Changing a minibinder against a Marinoscillum antitoxin component

The target was the antitoxin component of a toxin-antitoxin system from Marinoscillum.

Target sequence: MDDVIQAKVATIEKCLKRIQEEASHDWKNNFTHQDALLLNLERACQAAIDCALHIVRKKHLGLPKITREAFDLLNNAGIIDSPISENMKKMVGFRNLAVHDYATLNLDILEAILTRKLTVFSSFCKTVINLSL

Starting binder sequence: MSEEEEELDADVERMLRMLREELRRSPNPQEVKRKYIDELLKRYPGASIDRILDIYFRILAIVEEERAKRRQ

This is the structural model for those sequences.
């Protein structure tokens, strides 16, 4: 098992656990919980990006020019399936816009993402944790 | 596919075309993004949460595409 993959998967899982804890509160009325949710979502996205880039490098799959290309390279190599690749690229796009526009974030949309889209992180982790590099 | 779902899909495509046009004309793409995101839940109250999220991510993708064009 690759040490970098293991570390990034552990980071993602810790972030997901923290998100579940913060979301169990009345977070829509509490900026501290909202900040923690967004921080851990950002950290999970970054850890997934770092993991994907590591795999791309170790398997010599190419040189991505932008972050989301790493997931395309993994998908083209058959390492992750198309649903994982597409949803990971969406989450990276959300992270980029949410970080730059936090004050205008729609809390109902954030809630929907937290309830419907976080499973892509678990699917990604399951797929890459046993990868032989 | 029901007639109602076909009409919803056509309305979504029309809305996304309006978004692109408004982004091209506006000096403030963040304000345009906010407008369309805020209207999303009001405009499609009967749509499933998965459909709402699909539309949301399509809005984000369009905004990012237009931002990238401006940097060039």
């Amino acid at each position: 098992m690759d040490d970098v993959i293991q570390a990034k998967v552990a980071t993602i899982e810790k972030c997901l656990k923290r998100i579940q804890e913060e979301a169990s509160h009345d977070w829509k009325n509490n900026f501290t919980h909202q900040d923690a949710l967004l921080l851990n979502l950002e950290r999970a996205c970054q850890a997934a990006i770092d993991c994907a880039l590591h795999i791309v490098r170790k398997k010599h799959l190419g040189l991505p020019k932008i972050t989301r290309e790493a997931f395309d390279l993994l998908n083209n190599a058959g390492i992750i399936d198309s649903p994982i690749s597409e949803n990971m690229k969406k989450m990276v796009g959300f992270r980029n816009l949410a970080v730059h526009d936090y004050a205008t974030l729609n809390l109902d949309i954030l809630e929907a993402i937290l309830t419907r889209k976080l499973t892509v992180f678990s699917s990604f982790c399951k797929t890459v944790i046993n990868l032989s590099l | 596919m029901s007639e109602e779902e076909e009409e919803l899909d056509a309305d979504v495509e029309r809305m996304l075309r309006m978004l692109r046009e408004e982004l091209r004309r506006s000096p403030n793409p963040q304000e345009v993004k906010r407008k369309y995101i805020d209207e999303l839940l009001k405009r499609y109250p009967g749509a499933s949460i998965d459909r709402i999220l699909d539309i949301y991510f399509r809005i984000l993708a369009i905004v990012e595409e237009e931002r990238a064009k401006r940097r060039q």

All the structures and effects on binding described here came from computational prediction, and none was measured at the bench.

1. F57L, in helix 3 of the binder, was computed to be unfavorable relative to the starting design. Binder Phe57 had rested against target Lys90 and Ile113, whereas the leucine mutant could not be placed reliably on the target. Leucine is also hydrophobic, so the site probably needed the size or flat face of the ring. The starting design remained the incumbent, the best design so far.

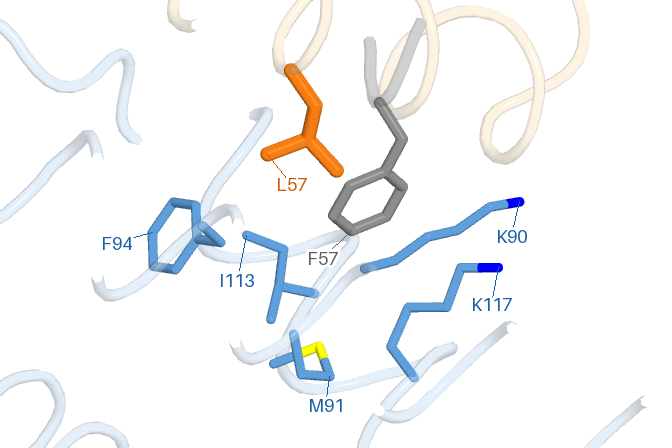
F57L near target Lys90, Phe94 and Ile113, with the old side chain in gray, the new one in orange and target residues in blue. These views use one predicted model apiece and draw its polar contacts as dashes; only those that persist from model to model count as bonds in the text.

2. K33Y/L60F was expected to leave affinity about unchanged and was not kept. In binder helix 2, Lys33 had formed a salt bridge with target Asp101, while tyrosine only grazed target Leu97 and Asp101. In helix 3, Phe60 extended the leucine's contact with target Leu97 to Gly93 and Phe94, and binder Asp54 gained a salt bridge to target Lys90. These gains may have offset the lost charge pair, but neither change was tested alone.

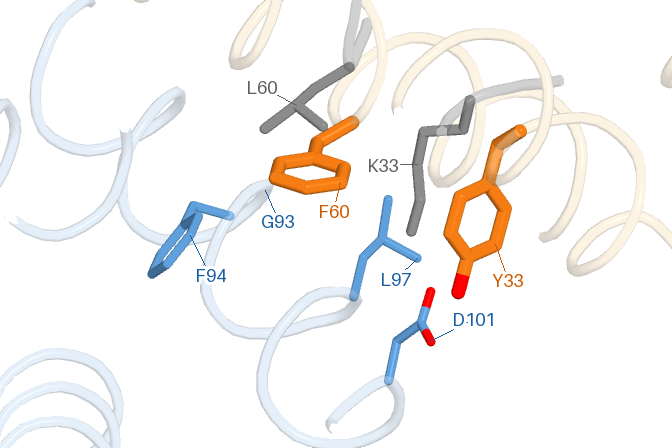
K33Y/L60F with target Gly93, Phe94, Leu97 and Asp101.

3. The calculation disfavored Y56K, and the incumbent stayed. Tyr56, on binder helix 3, had lain against target Phe94 and Ile109. With lysine there, no dependable binding arrangement emerged. A flexible, charged side chain was probably a poor substitute for an aromatic ring on this nonpolar patch.

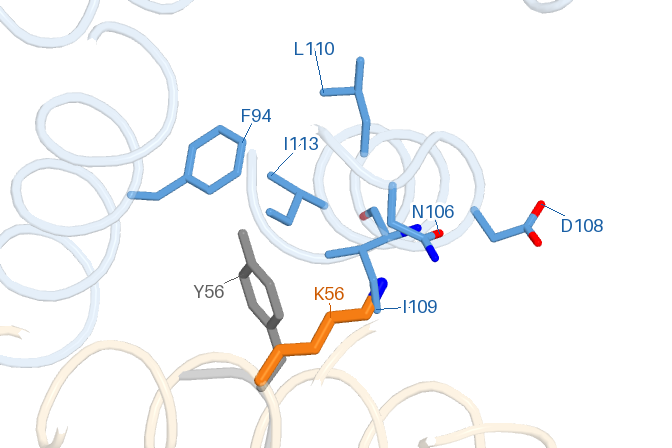
Y56K overlaid on the earlier design's pose, near target Phe94, Ile109 and Ile113.

4. R67M was expected to enhance affinity greatly, and this mutant became the incumbent. Arg67, toward the end of binder helix 3, had only brushed target Leu97, but methionine packed against it. Binder Val63 also came to rest on that leucine, and binder Lys33 gained a hydrogen bond to its backbone, although binder Ile49 lost its packing on target Arg116. An uncharged, flexible side chain plausibly helped close a hydrophobic cluster around target Leu97.

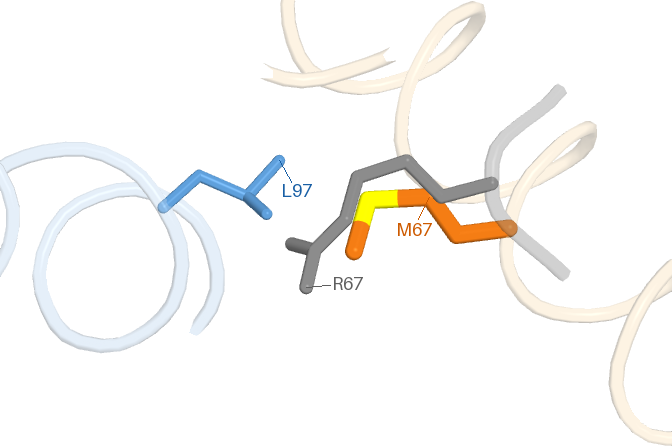
R67M beside target Leu97.

5. L60Q, made on the new incumbent, was computed to be strongly unfavorable and was discarded. Binder Leu60 had nestled against target Phe94 and Leu97, and the glutamine mutant gave no convincing complex. An amide pays a price for leaving water unless it finds hydrogen-bond partners, which these nonpolar side chains were unlikely to supply.

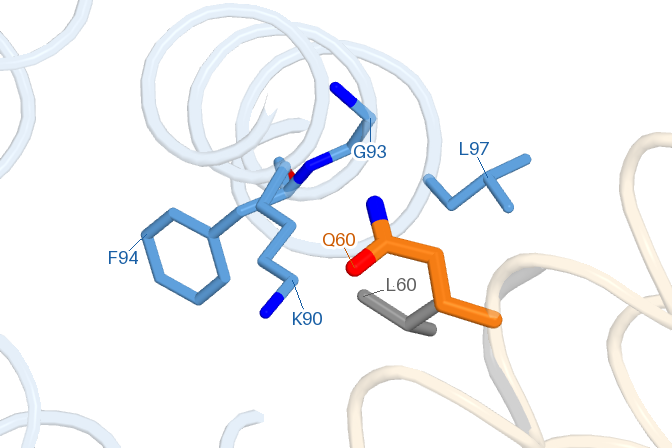
L60Q overlaid on the earlier design's pose, near target Gly93, Phe94 and Leu97.

6. The Q30D/L53F mutant was expected to be a much weaker binder than the incumbent and was set aside. Gln30, on binder helix 2, had made only glancing contact with target Leu97 and Asp101, while Leu53, on helix 3, had sat against target Ala112, Arg116 and Lys117. The mutant's placement was uncertain. The ring may have been too bulky, or the new aspartate may have been repelled by target Asp101, but the paired changes left this unresolved.

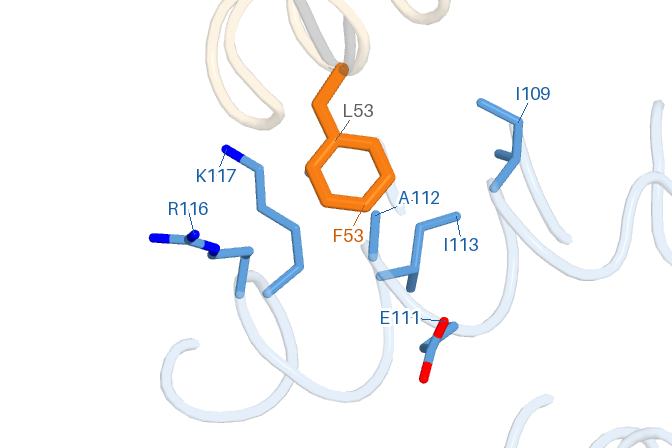
L53F overlaid on the earlier design's pose, near target Ala112, Ile113, Arg116 and Lys117.

7. A68V was favored by the calculation and joined R67M in the incumbent. Ala68, on binder helix 3, had made no lasting contact with the target, whereas valine reached target Ile66. The larger hydrophobic side chain seemed to extend the interface onto a target loop. Elsewhere, binder Glu64 gained a hydrogen bond to target Asn96, and binder Leu41 ceased to pack against target Asp108.

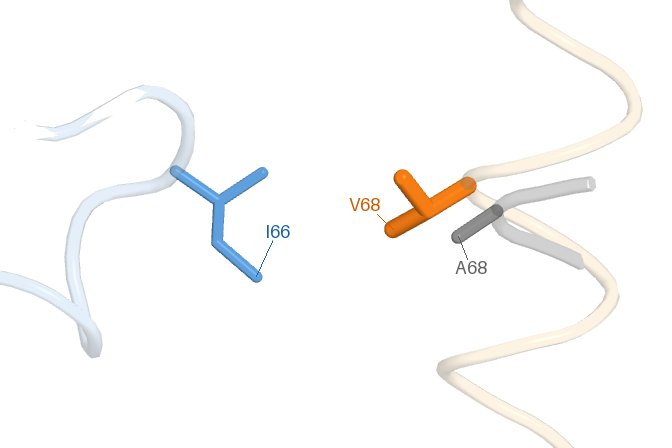
A68V beside target Ile66.

8. D54E/E65D was computed to be favorable, and both helix 3 changes were carried forward. Binder position 54 had no consistent target partner before or after. At position 65, glutamate had also lacked one, but aspartate formed a salt bridge with target Arg68. The shorter side chain may have held the same charge in a more useful place, though no mutant separated its effect from that of D54E.

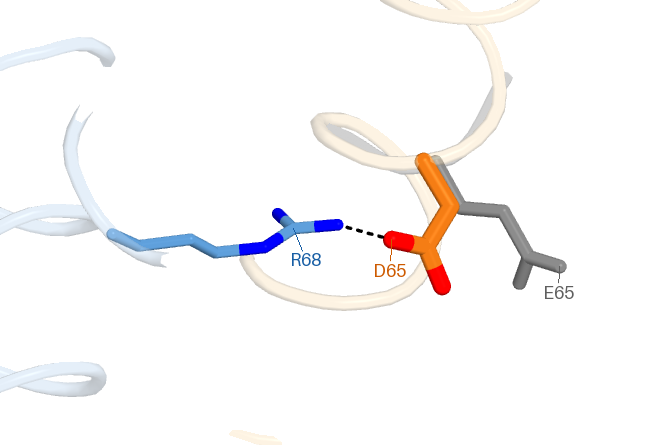
E65D beside target Arg68.

9. L60N was expected to reduce affinity sharply, so the incumbent stood. Where binder Leu60 had covered target Phe94 and Leu97, asparagine left the model without a trustworthy docked structure. Asparagine is close to leucine in size, so this result and the earlier one with glutamine suggested that polarity was poorly tolerated here.

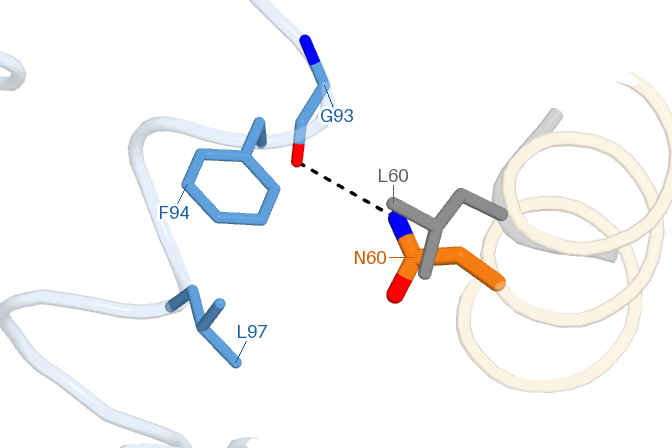
L60N with target Gly93, Phe94 and Leu97.

10. F57Y/L60I was heavily disfavored by the calculation and was dropped. Binder Phe57 had contacted target Lys90, Ile113 and Lys117, of which tyrosine kept only Lys90. Binder Ile60 lost the leucine's hold on target Phe94 and Leu97. The whole binder shifted: its Tyr56 met target Leu97, its Lys33 lost both hydrogen bond and salt bridge, and its Arg34 left target Thr104. The added hydroxyl, isoleucine's branching near the backbone, or both may have spoiled a close fit.

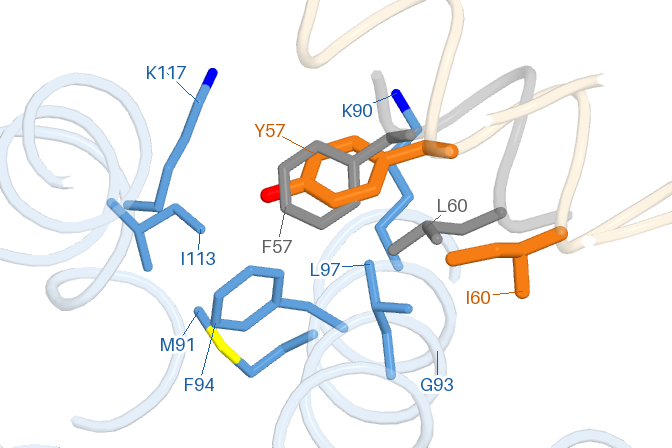
F57Y/L60I with target Lys90, Phe94, Leu97, Ile113 and Lys117.

11. Y44F was computed to be neutral and was not adopted. Position 44 lay in a binder loop, where neither tyrosine nor phenylalanine engaged the target consistently. Removing the hydroxyl therefore appeared to cost the interface nothing and to add nothing.

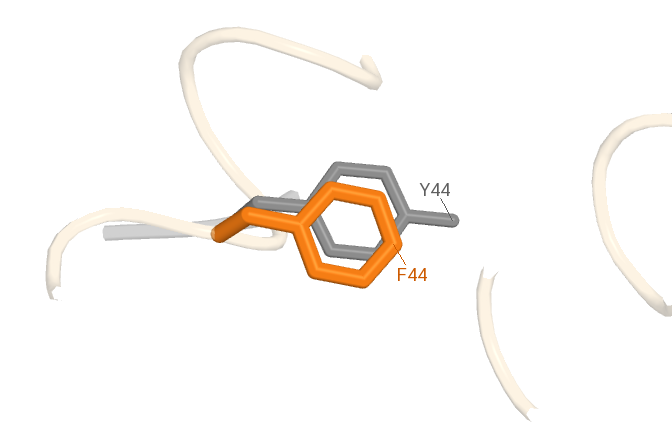
Y44F, with no target residue near enough to be drawn.

12. With A61E, expected affinity was about the same, and the incumbent was retained. Neither side chain at this helix 3 position held a contact with the target. Nearby, binder Glu64 traded packing against target Arg68 for packing against target Leu97, apparently with little net effect.

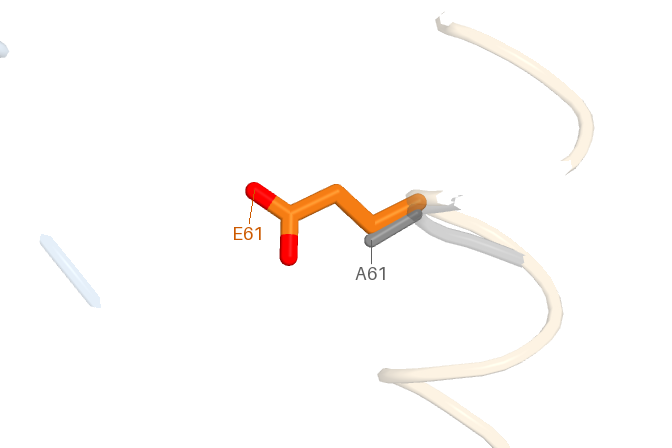
A61E, with no target residue in drawing range.

13. The calculation strongly disfavored R34V/L53I, which was not kept. Arg34, on binder helix 2, had formed a salt bridge with target Asp101 and leaned on Thr104, while binder Leu53 had fitted against target Ala112, Ile113 and Lys117. The mutant had no well-defined position on the target. Valine could not supply the charge pair, and isoleucine may have had an unsuitable shape, so either change could have been responsible.

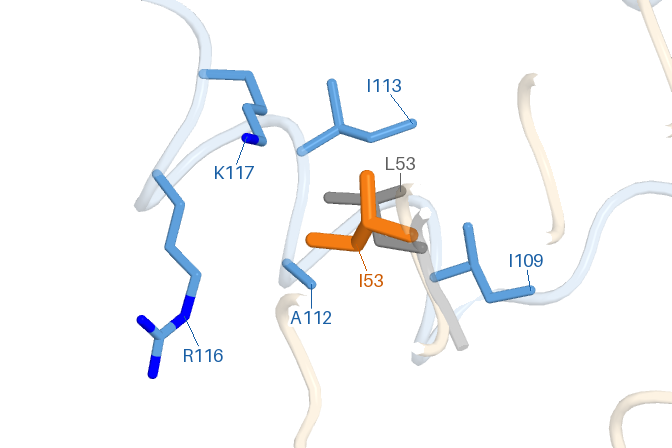
L53I with target Ile109, Ala112, Ile113, Arg116 and Lys117.

14. The M15L mutant was expected to bind about as well as the incumbent and did not replace it. Position 15, in binder helix 1, had no persistent target contact with either residue. Exchanging similar hydrophobic side chains there presumably left the binding face undisturbed.

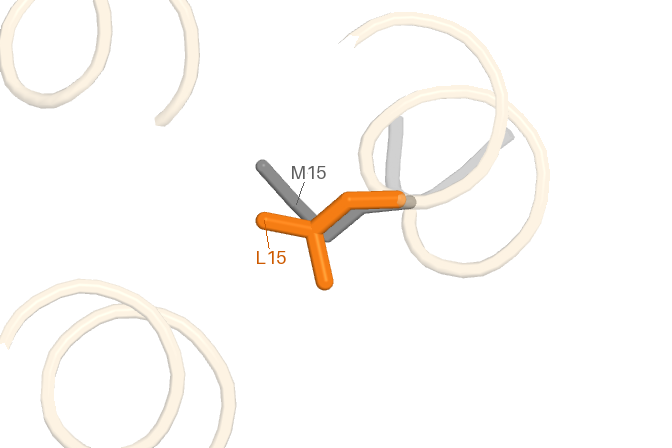
M15L, with no target residue close enough to show.

15. Q30R/K33L was neither favored nor disfavored by the calculation, leaving the incumbent in place. Binder Lys33 had provided a salt bridge to target Asp101 and a hydrogen bond to the backbone of target Leu97, whereas leucine simply packed against Leu97. Binder Gln30 had scarcely reached that residue, but arginine lay against it and hydrogen-bonded to the backbone of target Asn96 and Leu97. The arginine may thus have made up for the lost lysine.

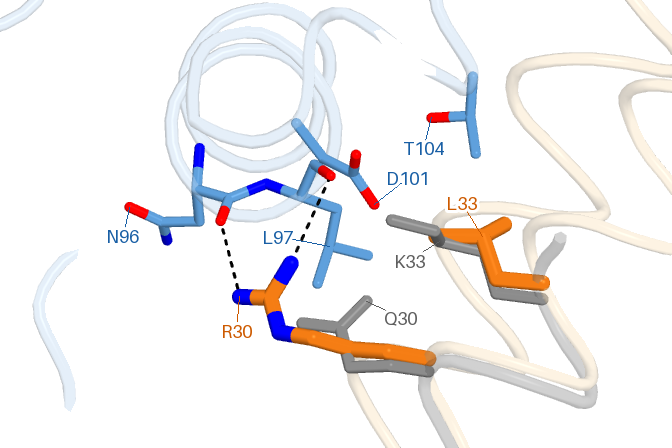
Q30R/K33L with target Asn96, Leu97, Asp101 and Thr104.

16. F57M was computed to be highly unfavorable and was rejected. In the incumbent, binder Phe57 lay among target Lys90, Ile113 and Lys117, but methionine yielded no reliable complex. As with leucine, hydrophobic character alone seemed insufficient. A rigid ring probably made a better partner for the target's isoleucine and the hydrocarbon stems of its lysines.

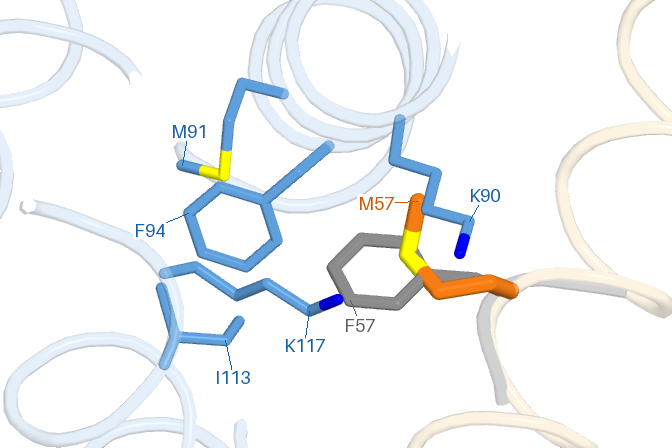
F57M overlaid on the earlier design's pose, near target Lys90, Ile113 and Lys117.

17. F57D was expected to give a far weaker binder, and the incumbent was again kept. Without the ring of binder Phe57 against target Lys90, Ile113 and Lys117, the model could not settle on a bound structure. Nearby lysines might seem to invite an acid, but this site apparently depended on nonpolar packing that a short carboxylate could not provide.

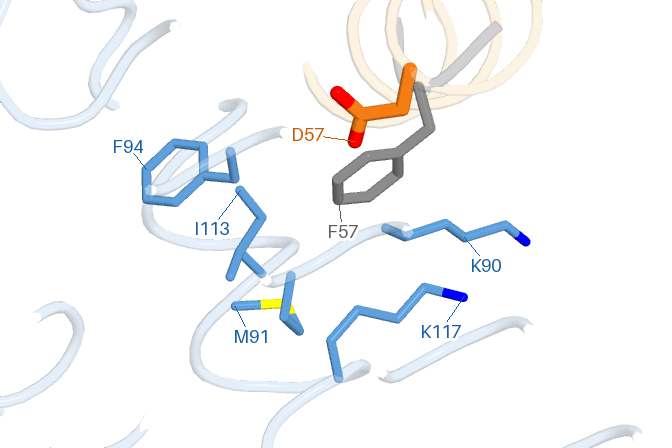
F57D overlaid on the earlier design's pose, near target Lys90, Ile113 and Lys117.

The best design overall carried D54E/E65D/R67M/A68V. It was expected to be a much stronger binder than the starting design, and its interface was predicted with confidence.

Final binder sequence: MSEEEEELDADVERMLRMLREELRRSPNPQEVKRKYIDELLKRYPGASIDRILEIYFRILAIVEDEMVKRRQ

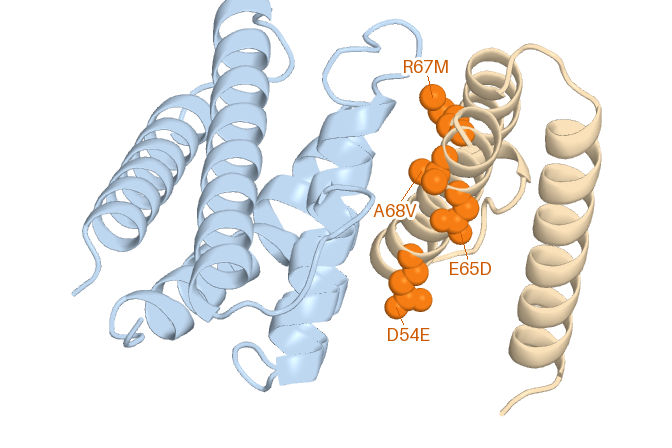
The whole final complex, with the target in pale blue, the binder in pale orange and side chains that differ from the start as orange spheres.

Against this target, the predictions favored a closely fitted hydrophobic face on binder helix 3. Its center was Phe57 against target Lys90, Ile113 and Lys117, aromatic Tyr56 against target Phe94 and Ile109, and Leu60 against target Phe94 and Leu97. Phenylalanine was also tolerated at position 60 in a paired change. At one end, binder Ile49 and Leu53 covered target Ala112. At the other, nonpolar side chains extended the face, with binder Val63 and Met67 on target Leu97 and binder Val68 on target Ile66.

Around this face, the favored design matched the target's charges: binder Lys33 and Arg34 paired with target Asp101, binder Asp50 with target Arg116, and binder Glu64 and Asp65 with target Arg68. Binder Lys33 appeared replaceable when an accompanying change added contacts, and changes at binder positions 15, 44 and 61 made little difference.

The predictions argued against leucine, methionine or aspartate at binder position 57, polar amides at 60 and lysine at 56. They also called for caution with Q30D/L53F, R34V/L53I and even the conservative-looking F57Y/L60I, although those changes were disfavored only as pairs and never tested singly.